# Fitting a minibinder to a DUF4258 domain

How does a small protein grip a surface that mixes positive, negative and oily groups? Any charge it buries needs a partner to make up for lost water, and any nonpolar side chain needs a fitting shape. That is the problem posed by this DUF4258 domain-containing protein from the Microgenomates group. All structures and binding changes here are a computational model's predictions, not observations.

The target: MPRYVYTLHAQLKLKKESAAKLGINKIKIEKIIQYPEALDESEKPVIIAIGKLTETLSLNVPYRKVKDKVRIITFYPARRGRYESKILSGR

The starting 78-residue binder: MKLSKKFENLSDEEQKKYIIKIFRLARELLEKFASDDTREDYIKVFEKMDRDIRYIDPNILFEDPIDFIKELIEEEKQ

Predicted complex (target, then binder):
């Protein structure tokens, strides 16, 4: 397992009741990084891992690798079709 | 609540304007107070988030804008 390091912002965001209501926790975030539905690599060294949150929403997880660590910058919901269409069409 | 007026009670247009305003403020704070490496990473993230958030249901945005700003500022003190 890589070592996951969360920014202060991401740590505080995980404590919010709204994150819990959406089922967002460290396990979910790290699973999305390991097994994403899509990746946005257009802004390296930051990579955005995209995974399912609900039937209509993705959870987007911007991260970067720093040596043997994965630094999780933040996470936010987005419309699922937008990122799936981008990956499938190459845009 | 003085800064906790529920975001969901705003019209769709008001919610979008508020999101744009708060991400612009967060970008300014990052540019002024973040280290060079952190600033580059976060600015690109905020640009992507800003675009993506504009297309989702505003009622699922789970951040208090004031807390968001405070967390960005506190992050750089670490």
């Amino acid at each position: 397992m890589p070592r996951y390091v969360y920014t202060l912002h991401a740590q505080l965001k995980l404590k919010k009741e709204s994150a819990a209501k959406l089922g967002i926790n460290k396990i979910k975030i790290e699973k999305i990084i390991q097994y994403p539905e899509a990746l946005d690599e257009s802004e390296k060294p930051v990579i955005i891992a995209i995974g399912k949150l609900t039937e209509t929403l993705s959870l987007n997880v911007p991260y970067r690798k720093v040596k043997d660590k994965v630094r999780i910058i933040t996470f936010y919901p987005a419309r699922r079709g937008r990122y799936e269409s981008k990956i499938l069409s190459g845009r | 609540m003085k800064l906790s007026k529920k975001f969901e009670n705003l019209s769709d247009e008001e919610q979008k304007k508020y999101i744009i305003k708060i991400f612009r403020l967060a970008r300014e704070l990052l540019e002024k107070f973040a280290s060079d490496d952190t600033r580059e990473d976060y600015i690109k993230v905020f640009e992507k988030m800003d675009r993506d958030i504009r297309y989702i249901d505003p009622n699922i945005l789970f951040e208090d804008p004031i807390d968001f700003i405070k967390e960005l500022i506190e992050e750089e003190k670490q």

Each candidate carries substitutions in the template, the best design so far.

## 1. D41->V

Binder D41, in helix 2, touches target V46 and forms salt bridges with R64 and R71. Is the D41->V candidate predicted to bind more tightly than the template? No, less tightly. It cannot be placed with confidence, probably because valine leaves the arginines without their partner.

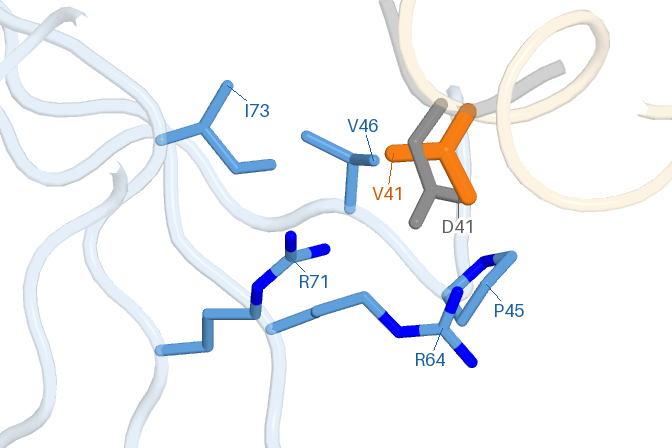
D41->V near target V46, R64 and R71, with the old side chain gray, the new one orange and target residues blue. Only one of the repeated predictions is pictured each time, with dashes for its possible hydrogen bonds; only those that persist from model to model count as bonds in the text.

## 2. K44->D

Binder K44, in helix 2, pairs with target E43. Weaker or stronger: predicted binding with K44->D? Weaker. No reliable arrangement emerges, and aspartate would likely repel the glutamate that lysine attracts.

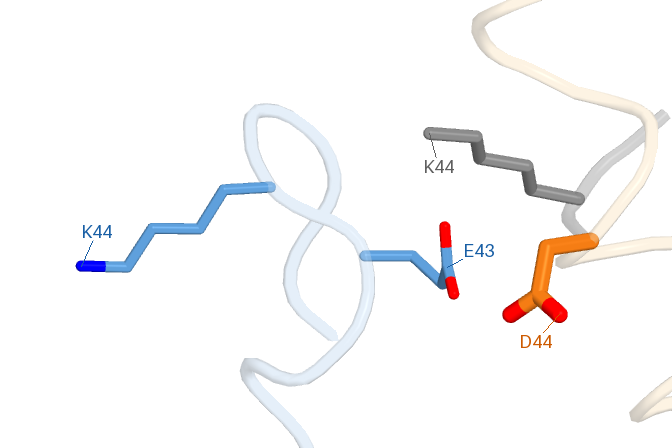
K44->D beside target E43 and K44.

## 3. E63->Y

Binder E63, in helix 3, forms a salt bridge with target K13. Does E63->Y make the modelled binder less effective? Yes, less effective. Its placement becomes uncertain, perhaps because this template depends on that ion pair.

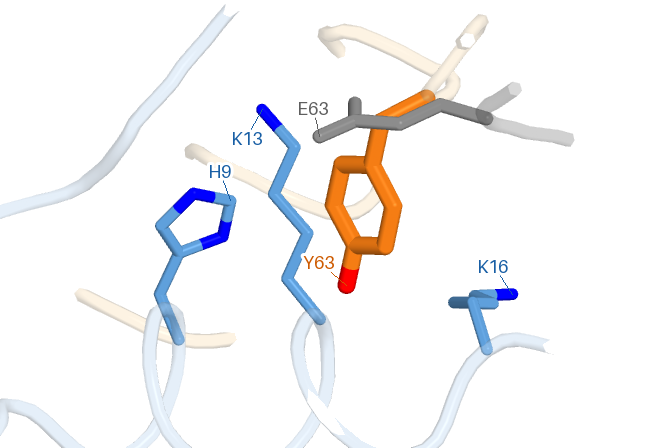
E63->Y with target H9, K13 and K16.

## 4. I56->L and E75->M

Binder I56, in the loop after helix 2, rests against target P77, A78 and R79, while E75, in helix 3, grazes T7 and L8. Can I56->L with E75->M be expected to benefit binding? No, the pair is detrimental. The model finds no dependable fit. Leucine's different branching may matter, but either substitution could be responsible.

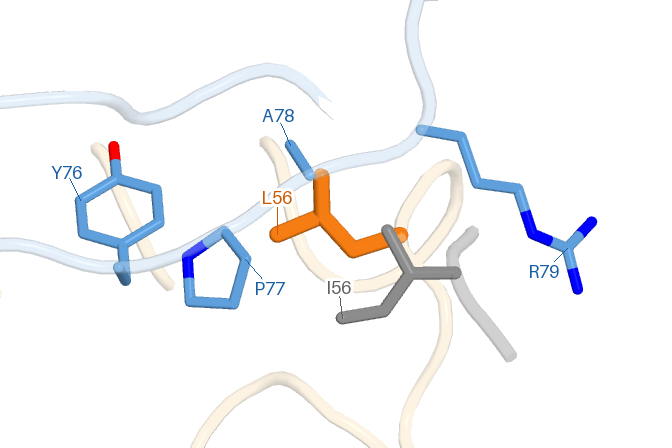
I56->L beside target P77, A78 and R79.

## 5. E47->K and I53->S

Binder E47 and I53, both in helix 2, make no lasting contact with the target. Is the candidate with E47->K and I53->S predicted to bind more tightly? Yes, more tightly, and it becomes the template.

K47 forms a salt bridge with target E43, while S53 stays unengaged. Binder I60 also gains contact with target L22, and binder L61 with target K13 and F75. Reversing a charge near E43 is a plausible explanation, though neither substitution is tested alone.

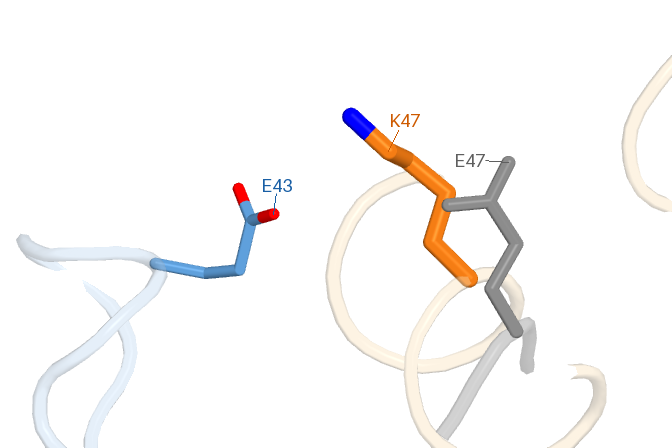
E47->K near target E43.

## 6. Y55->L and E75->R

Binder Y55, at the end of helix 2, lies against target R82, and binder E75 now touches T7 and L8. Weaker or stronger: computed binding with Y55->L and E75->R? Weaker. No trustworthy complex results. An aromatic ring may suit arginine's flat tip better than leucine does, but the two effects cannot be separated.

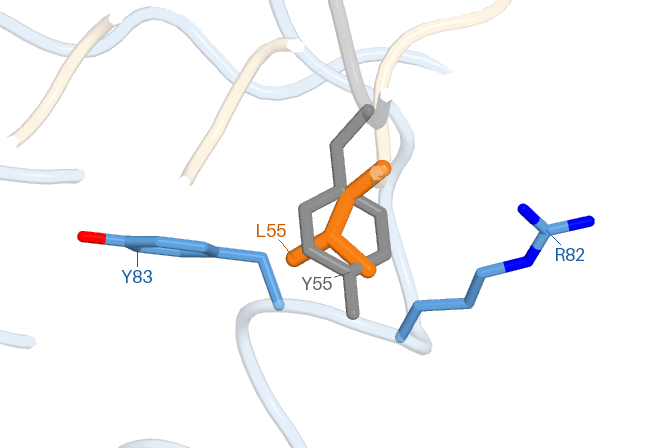
Y55->L near target R82 and Y83.

## 7. L61->Q

Binder L61, in helix 3, nestles among target K13, S18, A19, F75 and P77. Does L61->Q leave the binder less effective in the model? Yes, less effective.

Glutamine retains only S18. Binder I60 loses target L22, binder E63 trades target K13 for K16, and binder R51 pairs with target D40. A polar amide probably suits this largely nonpolar patch poorly.

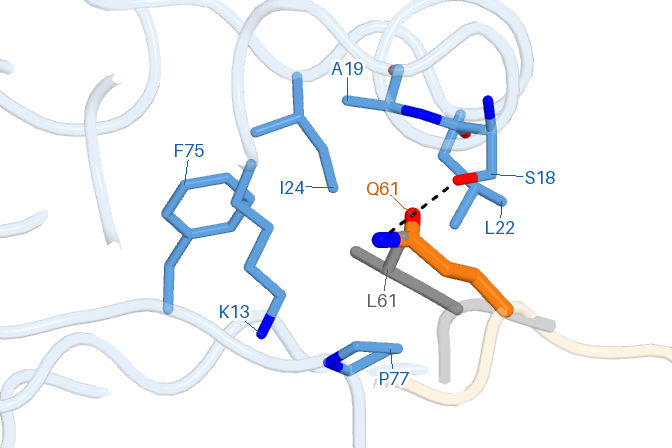
L61->Q among target K13, S18, A19, F75 and P77.

## 8. D57->N

Binder D57 sits in the loop without a regular target partner. Can D57->N be regarded as beneficial for predicted binding? No, it is essentially inconsequential, and the template stays. Asparagine finds no partner either, suggesting that this charge contributes little.

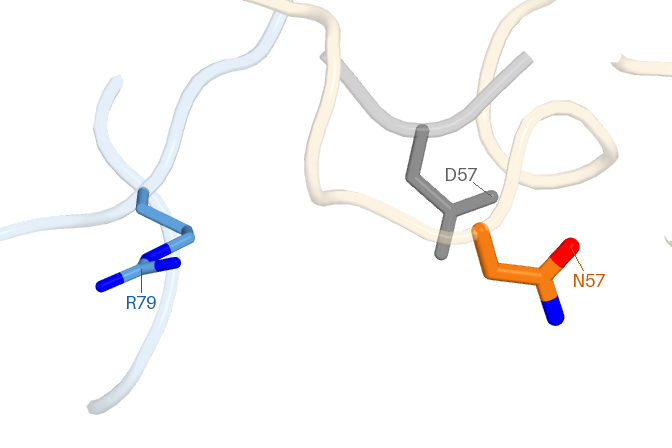
D57->N near target R79.

## 9. D52->Y

Binder D52, in helix 2, touches target Y83. Is the D52->Y candidate expected to bind more tightly? No, less tightly. The model cannot settle on a position for it. The ring may be too bulky, or the negative charge may be missed near the target's arginines.

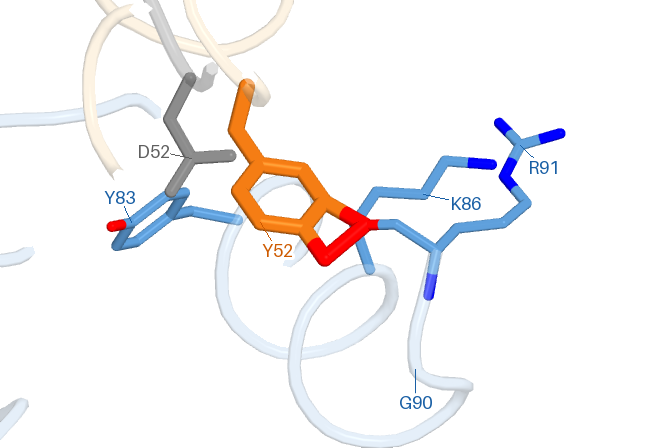
D52->Y near target Y83 and K86.

## 10. E63->Y

In the present template, binder E63 hydrogen-bonds to target H9 and T74 and pairs with K13. Weaker or stronger: predicted binding with E63->Y? Much stronger, and this candidate becomes the template.

The binder shifts, and Y63 itself makes no steady contact. Binder D41 gains target I73, Y42 reaches target H9, and binder K44 pairs with target E43. Meanwhile binder V45, I60 and L61 lose target I73, L22 and K13, respectively.

The same substitution hurt candidate 3, which lacked K47 and S53. Its value therefore seems to depend on a background that supports the shifted arrangement, although the contacts do not explain the size of the gain.

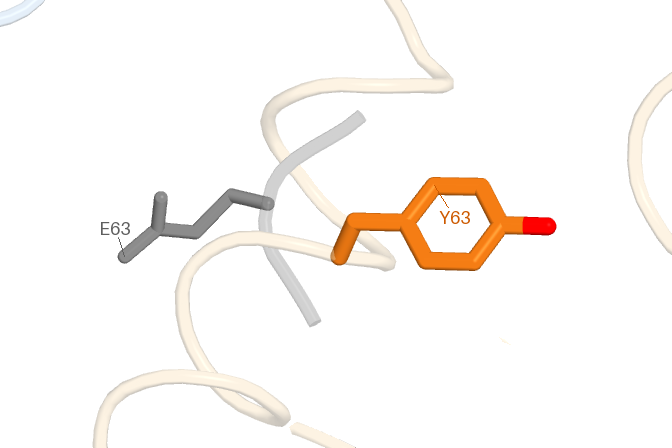
E63->Y, with the old binder laid onto the new pose and no target residue close enough to be drawn.

## 11. D52->N

Binder D52 now forms a salt bridge with target R82. Does D52->N make the modelled binder less effective? Yes, far less effective.

N52 has no stable contact, and the binder moves. Binder R54 and Y55 lose target R79, although V45 regains target I73. Asparagine is about the size of aspartate, so the missing charge is the likely cause.

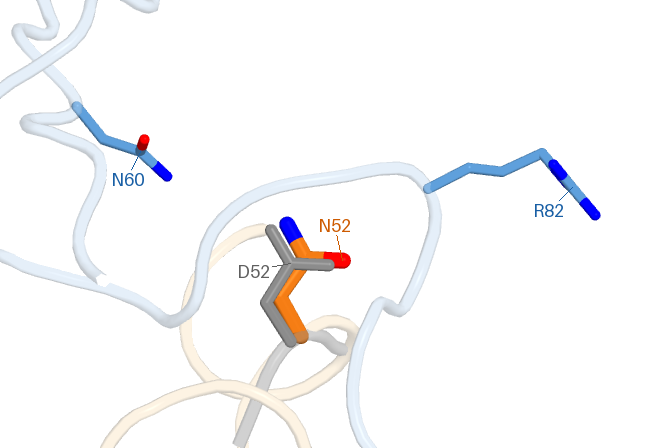
D52->N with target N60 and R82.

## 12. I60->N

Binder I60, in helix 3, leans on target P77. Can I60->N be expected to help engagement? No, it is severely detrimental. No convincing complex forms in the model, presumably because a polar amide is a poor partner for proline's hydrocarbon ring.

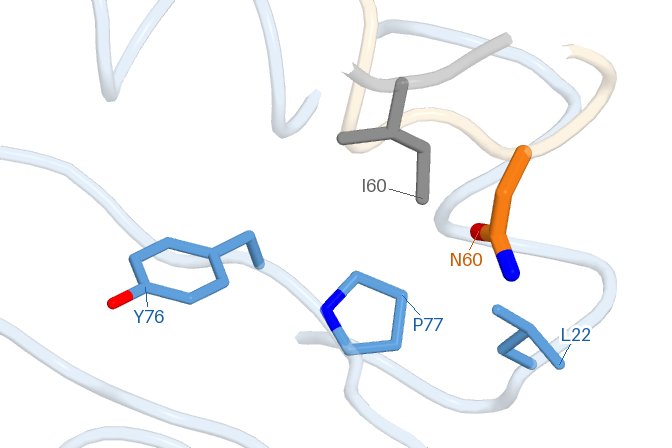
I60->N, laid onto the earlier design's pose, near target L22, Y76 and P77.

## 13. K44->H

Binder K44 touches target V46, pairs with E43 and hydrogen-bonds to the backbone of the target's own K44. Is the K44->H candidate predicted to bind more tightly? No, about as tightly, so the template is unchanged.

Histidine hydrogen-bonds to the side chain and backbone of target E43 and touches P45 and V46. Binder R51 gains target S42 and E43, while binder K48 loses target E43 and Y55 loses its side contact with target R79. Together with candidate 2, this suggests that a hydrogen-bond donor can suffice where an acid does not.

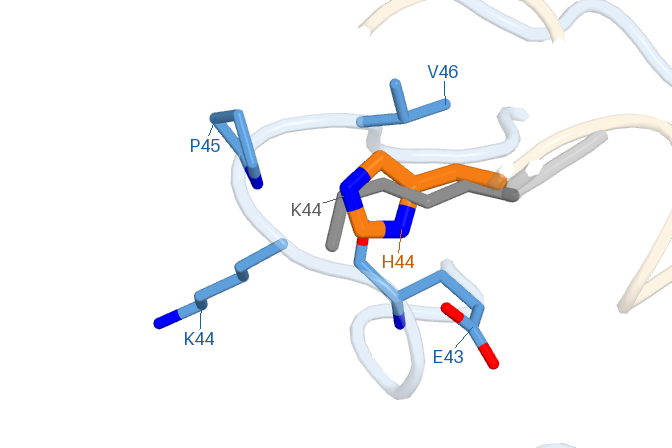
K44->H beside target E43, K44, P45 and V46.

## 14. D37->N and D52->L

In helix 2, binder D37 just brushes target R71, and D52 pairs with R82. Weaker or stronger: computed binding with D37->N and D52->L? Much weaker. The binder's position is unresolved. Losing the charge at 52 could be enough, as candidate 11 suggests, but D37->N may contribute.

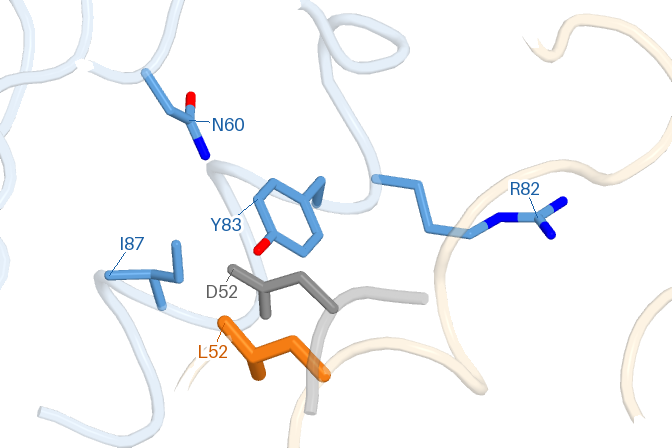
D52->L near target R82, Y83 and I87.

## 15. K47->A and I56->V

Binder K47 pairs with target E43, and binder I56 now touches Y76. Do K47->A and I56->V make the binder less effective in the model? Yes, far less effective. No credible placement is found. Alanine cannot form the salt bridge and valine offers less nonpolar surface, so either or both may be responsible.

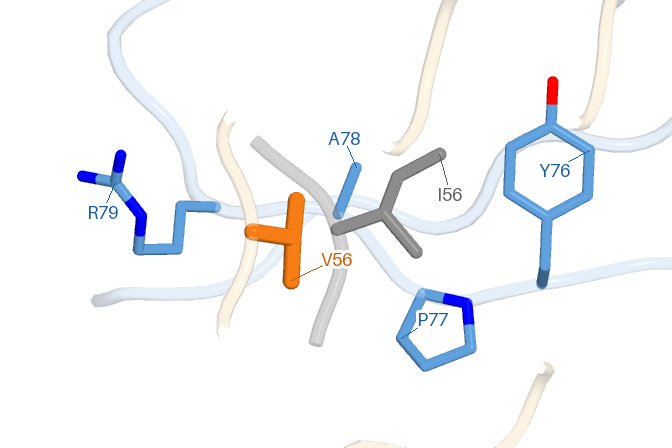
I56->V, laid onto the earlier design's pose, beside target Y76 and P77.

## 16. F68->I

Binder F68, in helix 3, sits against target H9. Can F68->I be regarded as beneficial for predicted binding? Yes, it is beneficial, and it is kept. Isoleucine touches H9 too. The smaller side chain may fit more comfortably, but the contacts do not show why.

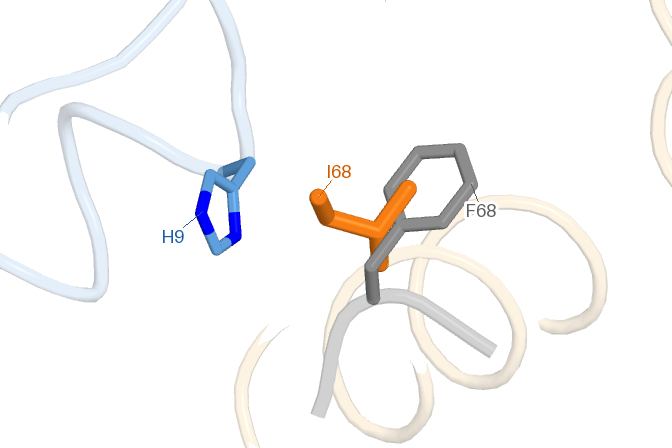
F68->I beside target H9.

## What the target wants

Candidate 16 is the best design overall, carrying E47->K, I53->S, E63->Y and F68->I. Its interface is confidently modelled, and its predicted binding is far better than the starting binder's.

Its sequence: MKLSKKFENLSDEEQKKYIIKIFRLARELLEKFASDDTREDYIKVFKKMDRDSRYIDPNILFYDPIDIIKELIEEEKQ

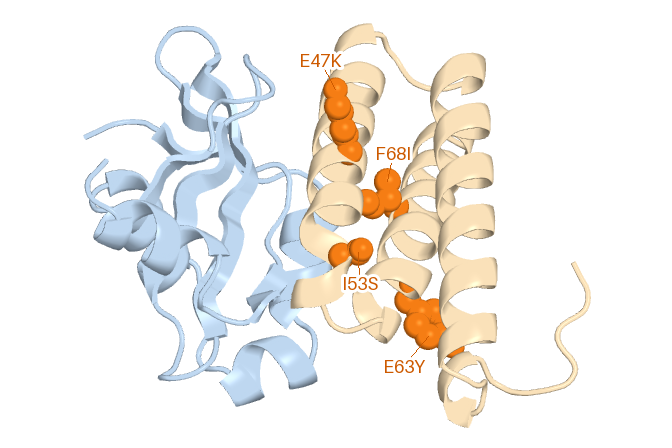
The final complex, with the target pale blue, the binder pale orange and side chains that differ from the start as orange spheres.

Along binder helix 2, the predictions favor matched charges. Binder D41 faces target R64 and R71, and binder D52 faces R82. Between them, binder K44, K47 and K48 meet the target's acidic E43 and D40, with histidine tolerated at 44.

They also favor nonpolar side chains at binder I60 against target P77 and I68 against H9. Binder I56, on target Y76, and Y55, on R79 and R82, seem worth keeping, although neither is changed alone. Tyrosine at 63 is favored only in the background containing K47 and S53.

The predictions argue against removing the acids at binder positions 41 and 52, placing an acid at 44, or putting polar amides at 60 or, at least in the earlier arrangement, 61.